Target, the flagellar protein FliJ from Alphaproteobacteria: MSGKKNTFERLALKEHIEMTKKARDMRLLHEELKHTELMKQQIDDALAQTPKKTAATTGNELKSGNWFVEKILEQRTTIQNKCDFLENEVTTAQEKLSAARLRHAKASDKASERHKEIMLEKENKREADLPKRNIIRNV

Starting design, a 90-residue minibinder: MSQRELEELLLREAQEAITDIWEKQGYAPNEEIVAAARRHIREVERVLRDTPVSEYVRLLLKIAREVLAFQLRVAESLLAEERAARGEPS

Binder helices 1 and 3 lie against two target helices and the loop between them. The target site has a nonpolar stretch, including Met39, Pro51, Trp67, Phe68, Ile72 and Ile79, bordered by polar residues. Structures and outcomes alike come from computer prediction, with nothing measured in a lab. Every substitution is made in the current lead, the best binder so far, and carries forward only if the variant takes its place.

## Round 1

Q: What does Leu11→Ser/Glu66→Asp do, given that Leu11 rests on target Ser64 and Glu66 grazes target Gln75?

A: Predicted binding is reduced, and the binder cannot be placed reliably. Lost leucine packing or weaker helices may be responsible.

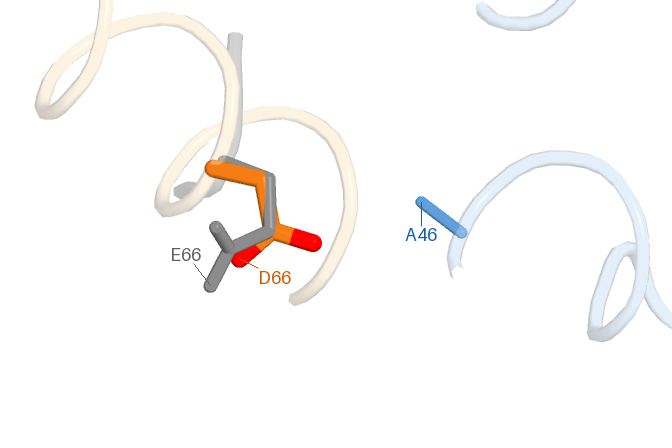
Glu66→Asp on the lead's pose near target Ala46, with the old side chain gray, the new orange and target residues blue. In every panel, a dashed line is a polar contact in that particular model; only those that persist from model to model count as bonds in the text.

## Round 2

Q: Neither Asp20 nor Leu61 steadily contacts the target, so how does Asp20→Arg/Leu61→Ile fare?

A: The pair is computed to be unfavorable, leaving the binder's position uncertain. The contacts do not explain this.

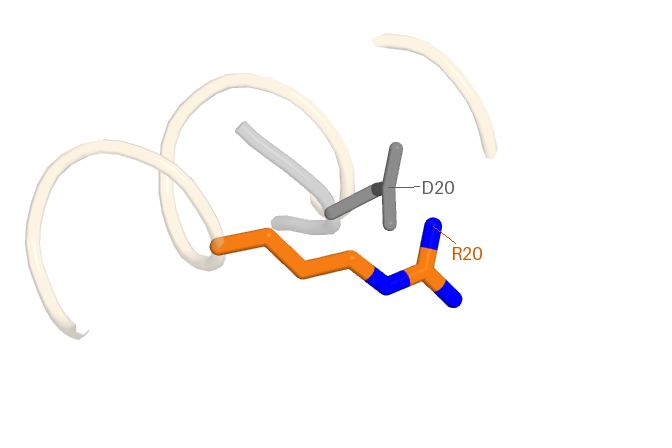
Asp20→Arg, with no target residue close enough to draw.

## Round 3

Q: Ala14 and Ile18 touch target Phe68, and Ile18 also meets target Trp67. What follows from Ala14→Asp/Ile18→Val?

A: This is predicted to destabilize the complex, and no dependable arrangement emerges. A charge and a shorter side chain probably suit this aromatic patch poorly.

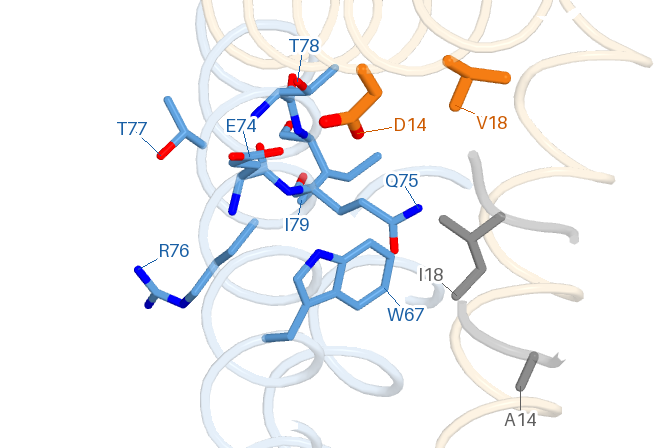
Ala14→Asp/Ile18→Val on the lead's pose, with target Trp67, Glu74 and Gln75.

## Round 4

Q: Glu8 hydrogen-bonds to target Asn60, Ala64 meets target Phe68, and Val67 contacts target Ile72 and Gln75. What about Glu8→Ser/Ala64→Leu/Val67→His?

A: Predicted binding drops, with no clear docking position. The larger side chains may crowd the interface, though the substitutions cannot be separated.

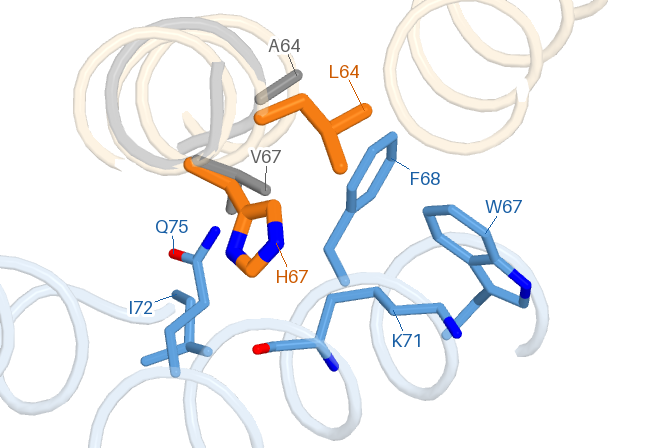
Ala64→Leu/Val67→His on the lead's pose, with target Phe68, Ile72 and Gln75.

## Round 5

Q: Ala14 and Ile63 share target Phe68, while Tyr56 lies against target Pro51, Thr57 and Glu61. How does Ala14→Phe/Tyr56→Arg/Ile63→Phe compare?

A: It is computed to be unfavorable, and the new contacts are uncertain. Crowding by the added rings or loss of tyrosine packing could explain it.

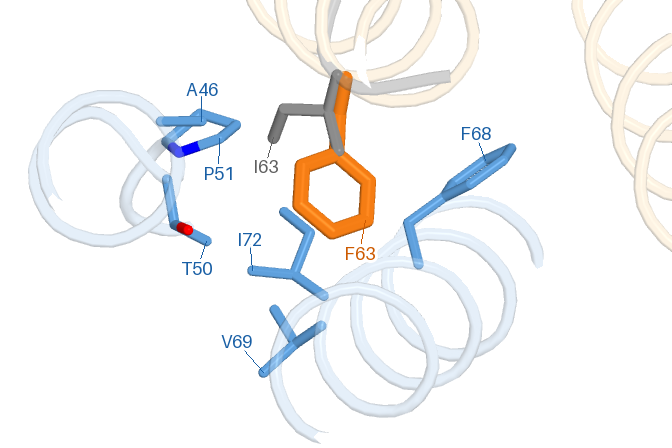
Ile63→Phe on the lead's pose, with target Pro51, Phe68 and Ile72.

## Round 6

Q: Glu7 sits near like-charged target Glu61, and Phe70's partners include target Met39, Ile43 and Ile79. What does Glu7→His/Phe70→Arg do?

A: Predicted binding is reduced, without a trustworthy placement. Putting a charge among nonpolar residues may outweigh any relief from repulsion.

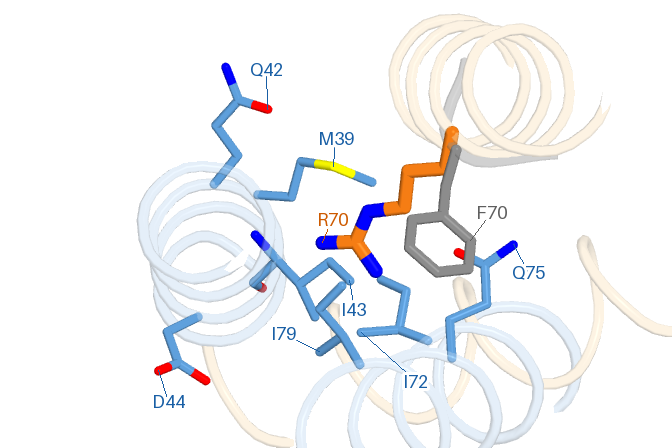
Phe70→Arg on the lead's pose, with target Met39, Ile43 and Ile79.

## Round 7

Q: Leu60 covers target Gly65 and Phe68, Phe70 meets target Met39, and Arg73 hydrogen-bonds to target Gln42. What comes of Leu60→Tyr/Phe70→Tyr/Arg73→Tyr?

A: The set is predicted to destabilize the complex, whose geometry becomes unclear. Three bulky rings with hydroxyl groups may be hard to accommodate.

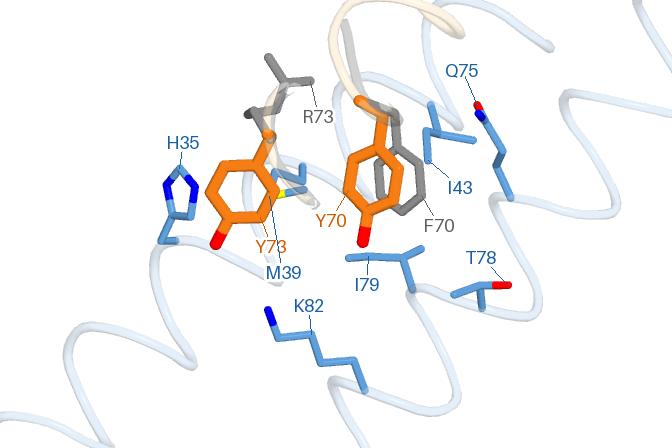
Phe70→Tyr/Arg73→Tyr on the lead's pose, with target His35, Met39 and Ile79.

## Round 8

Q: Trp22 has no steady partner, Glu66 grazes target Gln75, and Arg73 contacts target Met39 and Gln42. How does Trp22→Glu/Glu66→Leu/Arg73→Asn fare?

A: Predicted binding is greatly improved, and this becomes the current lead. Glu22 forms a salt bridge with target Lys71, despite nearby target Glu74. Leu66 nestles against target Gln42 and Ile72, while Asn73 keeps target Met39 and hydrogen-bonds to target Lys82. Together, the charge pairing, nonpolar packing and hydrogen bond probably outweigh packing lost at binder positions 8, 11 and 56.

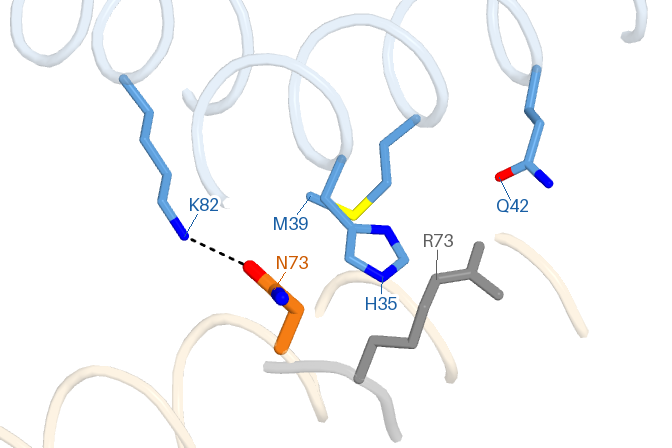
Arg73→Asn with target His35, Met39, Gln42 and Lys82.

## Round 9

Q: Glu22 pairs with target Lys71, while Tyr56 touches target Pro51 and hydrogen-bonds to target Glu61's backbone. What about Glu22→Gln/Tyr56→Ser?

A: The pair is computed to be strongly unfavorable. Gln22 trades the salt bridge for a hydrogen bond, Ser56 only brushes target Pro51, and the binder shifts, taking Ile18 off target Trp67 and Phe68. Either original residue, or both, may anchor the binder.

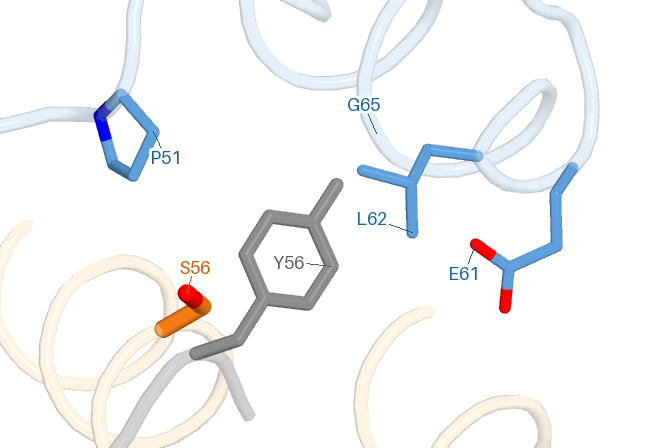
Tyr56→Ser with target Pro51 and Glu61.

## Round 10

Q: Leu60 lies over target Ser64, Gly65 and Phe68. What does Leu60→Arg do?

A: Predicted binding is essentially unchanged. Arg60 still touches target Gly65 and Phe68 and hydrogen-bonds to the glycine's backbone, perhaps offsetting contacts lost at target Pro51.

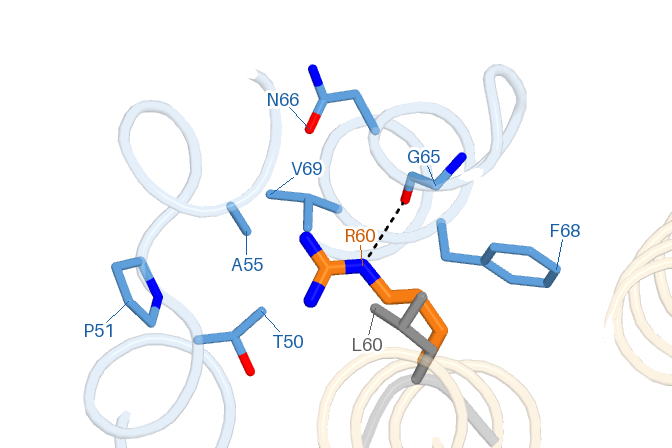
Leu60→Arg with target Pro51, Gly65 and Phe68.

## Round 11

Q: Arg4 just reaches target Thr58. What follows from Arg4→Glu?

A: The reversal is computed to be about neutral. Glu4 finds no steady partner, suggesting that charge matters little here.

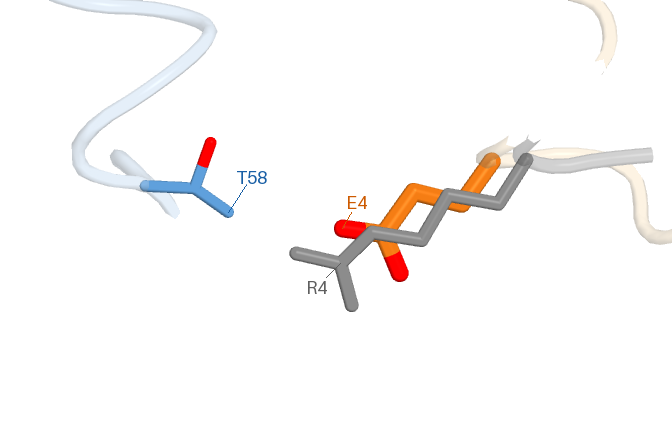
Arg4→Glu with target Thr58.

## Round 12

Q: Glu81 makes no lasting target contact. How does Glu81→Arg compare?

A: Predicted binding stays about level, probably because Arg81 makes none either.

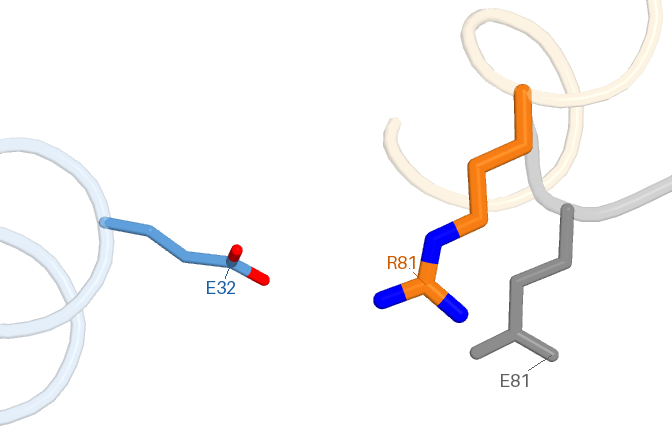
Glu81→Arg with target Glu32.

## Round 13

Q: Ser77 hydrogen-bonds to target Lys82. What comes of Ser77→Gln?

A: Little changes in predicted binding. Gln77 only skims target Glu32 and Lys82, so the serine's bond seems dispensable.

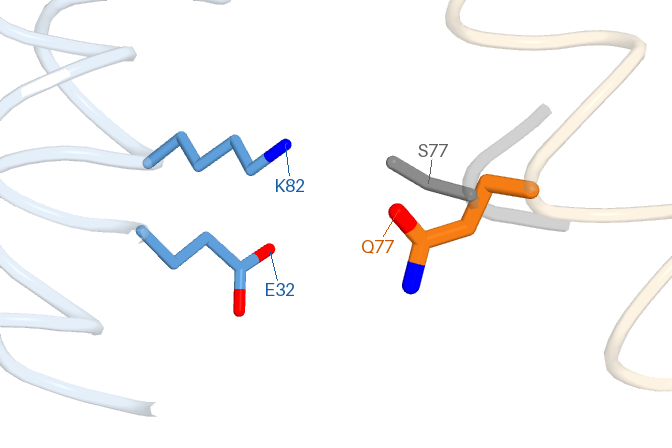
Ser77→Gln with target Glu32 and Lys82.

## Round 14

Q: Leu59 rests on Pro51 in the target's loop. What does Leu59→Gln do?

A: It is predicted to stabilize the complex and joins the current lead. Gln59 rests on the same proline, and binder Arg4 settles against target Thr58. These small differences do not clearly explain the gain.

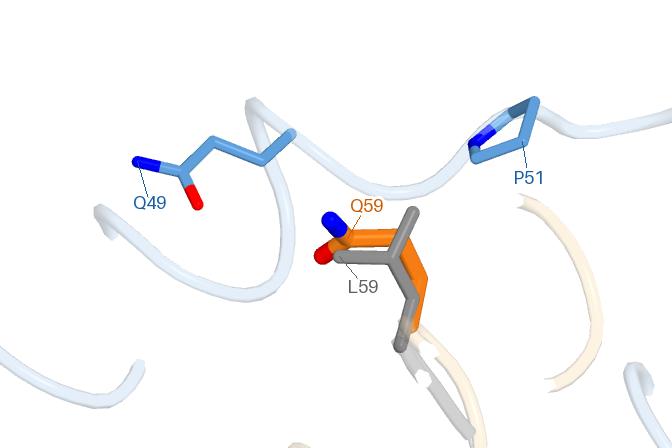
Leu59→Gln with target Gln49 and Pro51.

## Round 15

Q: Val67 touches target Lys71 and Ile72, and Phe70 meets target Met39, Gln75 and Ile79. How does Val67→Ile/Phe70→Ala fare?

A: Predicted binding is improved, and both substitutions carry forward. Ile67 also reaches target Phe68, Ala70 keeps the ring's partners, and binder Tyr56, Ile63 and Asn73 gain contacts. Redistributing bulk may seat helix 3 more snugly.

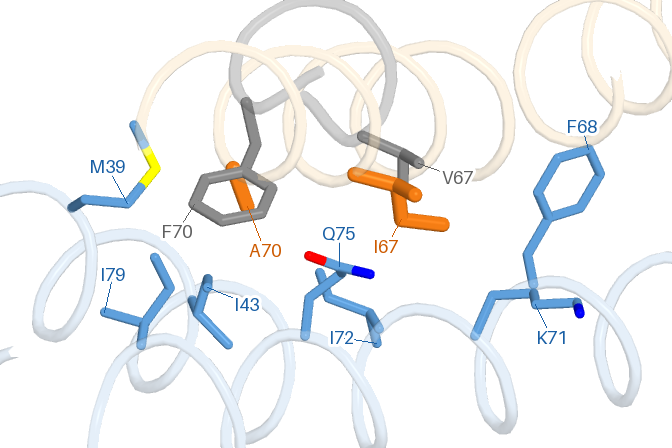
Val67→Ile/Phe70→Ala with target Met39, Phe68, Ile72 and Ile79.

## Round 16

Q: Arg4 lies against target Thr58, and Ala69 against target Met39. What about Arg4→Glu/Ala69→Met?

A: The pair is computed to be roughly neutral. Each new side chain keeps the same partner while binder Tyr56 swaps loop contacts, so both substituted positions appear tolerant.

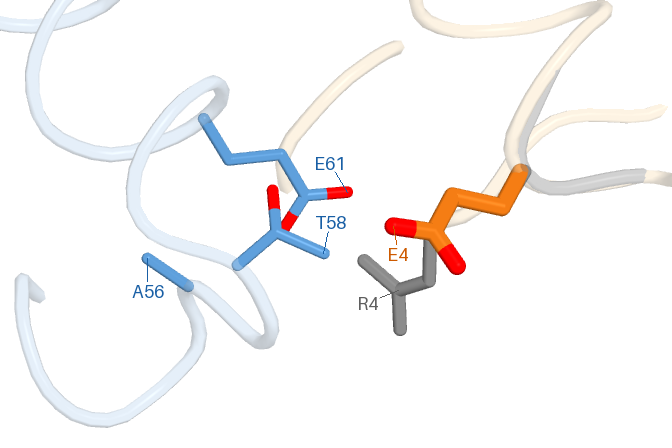
Arg4→Glu with target Ala56, Thr58 and Glu61.

## Round 17

Q: Gln59 sits on target Pro51. What follows from Gln59→Phe?

A: Predicted binding is about the same. Phe59 adds target Thr50, perhaps balancing loop contacts lost by binder Tyr56 and Ile63. Polarity alone is therefore unlikely to explain glutamine's advantage over leucine.

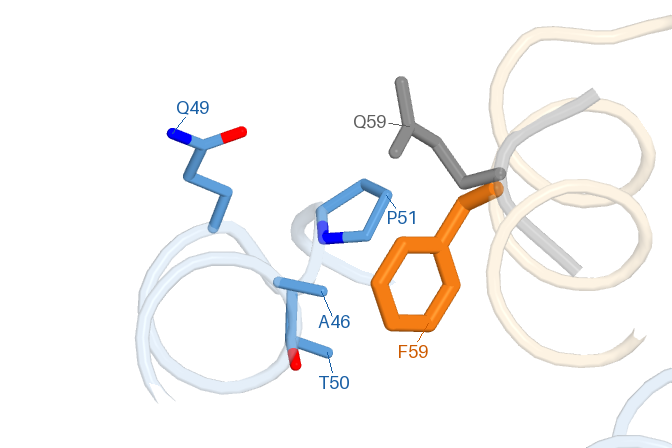
Gln59→Phe with target Thr50 and Pro51.

## Round 18

Q: Ala14 touches target Phe68, Leu66 meets target Gln42 and Ile72, and Ala70 contacts target Met39, Gln75 and Ile79. What does Ala14→Glu/Leu66→His/Ala70→Gly do?

A: The set is predicted to destabilize the complex. Glu14 puts a charge against target Phe68, His66 meets target Ala46 instead, Gly70 makes only faint contact, and binder Asn73 loses its bonds to target Lys82. Thinner nonpolar packing and glycine's flexibility may both contribute.

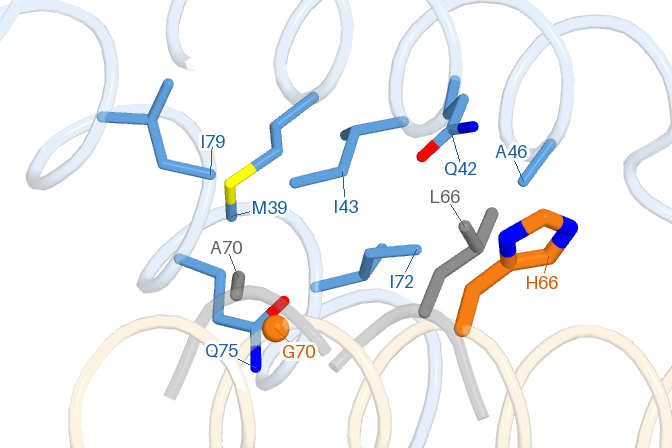
Leu66→His/Ala70→Gly with target Met39, Ala46, Ile72 and Gln75.

## Round 19

Q: Gln15 lies on target Trp67 and Phe68, while Asn73 touches target Ile79 and hydrogen-bonds to target Lys82. How does Gln15→Trp/Asn73→Arg compare?

A: Predicted binding is sharply reduced. Trp15 extends to target Lys71 and Gln75, and Arg73 forms a salt bridge with target Glu32 and a hydrogen bond to target His35. However, the binder shifts and its Ile18 leaves target Trp67, so the new contacts probably come at the expense of overall fit.

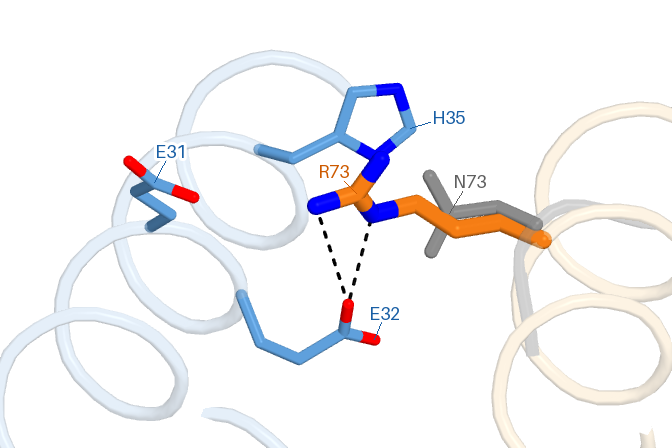
Asn73→Arg, with the old binder laid onto the new pose, beside target Glu32 and His35.

## What the target wants

The best design comes from round 15 and is predicted to bind far better than the start. It carries Trp22→Glu/Leu59→Gln/Glu66→Leu/Val67→Ile/Phe70→Ala/Arg73→Asn.

Its sequence: MSQRELEELLLREAQEAITDIEEKQGYAPNEEIVAAARRHIREVERVLRDTPVSEYVRQLLKIARLILAAQLNVAESLLAEERAARGEPS

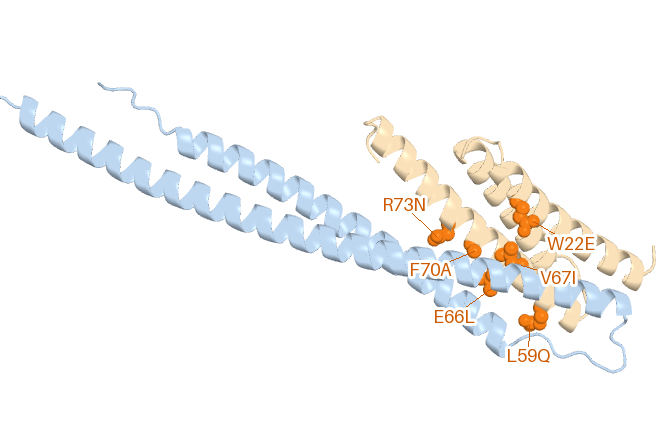
The final complex, target pale blue and binder pale orange, with side chains that differ from the start as orange spheres.

The predictions favor small and medium nonpolar side chains at the center. Binder Ala14, Ile18, Leu60, Ile63, Ala64, Leu66 and Ile67, together with Gln15, cover the patch formed by target Trp67, Phe68 and Ile72, while binder Ala70 suffices against target Met39 and Ile79. Around this core, they favor an acid at binder position 22 for target Lys71, tyrosine at 56 for the target's loop and Glu61, and a short amide at 73 for target Lys82. Most of these preferences rest on grouped substitutions, so individual contributions remain uncertain.

Binder positions 4, 69, 77 and 81 tolerate the changes tried, 59 does better with glutamine or phenylalanine than leucine, and 60 accepts arginine. The predictions disfavor combinations that put charge at 14 or 70, crowd 63 and 64, strip packing from 56, 66 or 70, or enlarge 15 and 73 and shift the binder.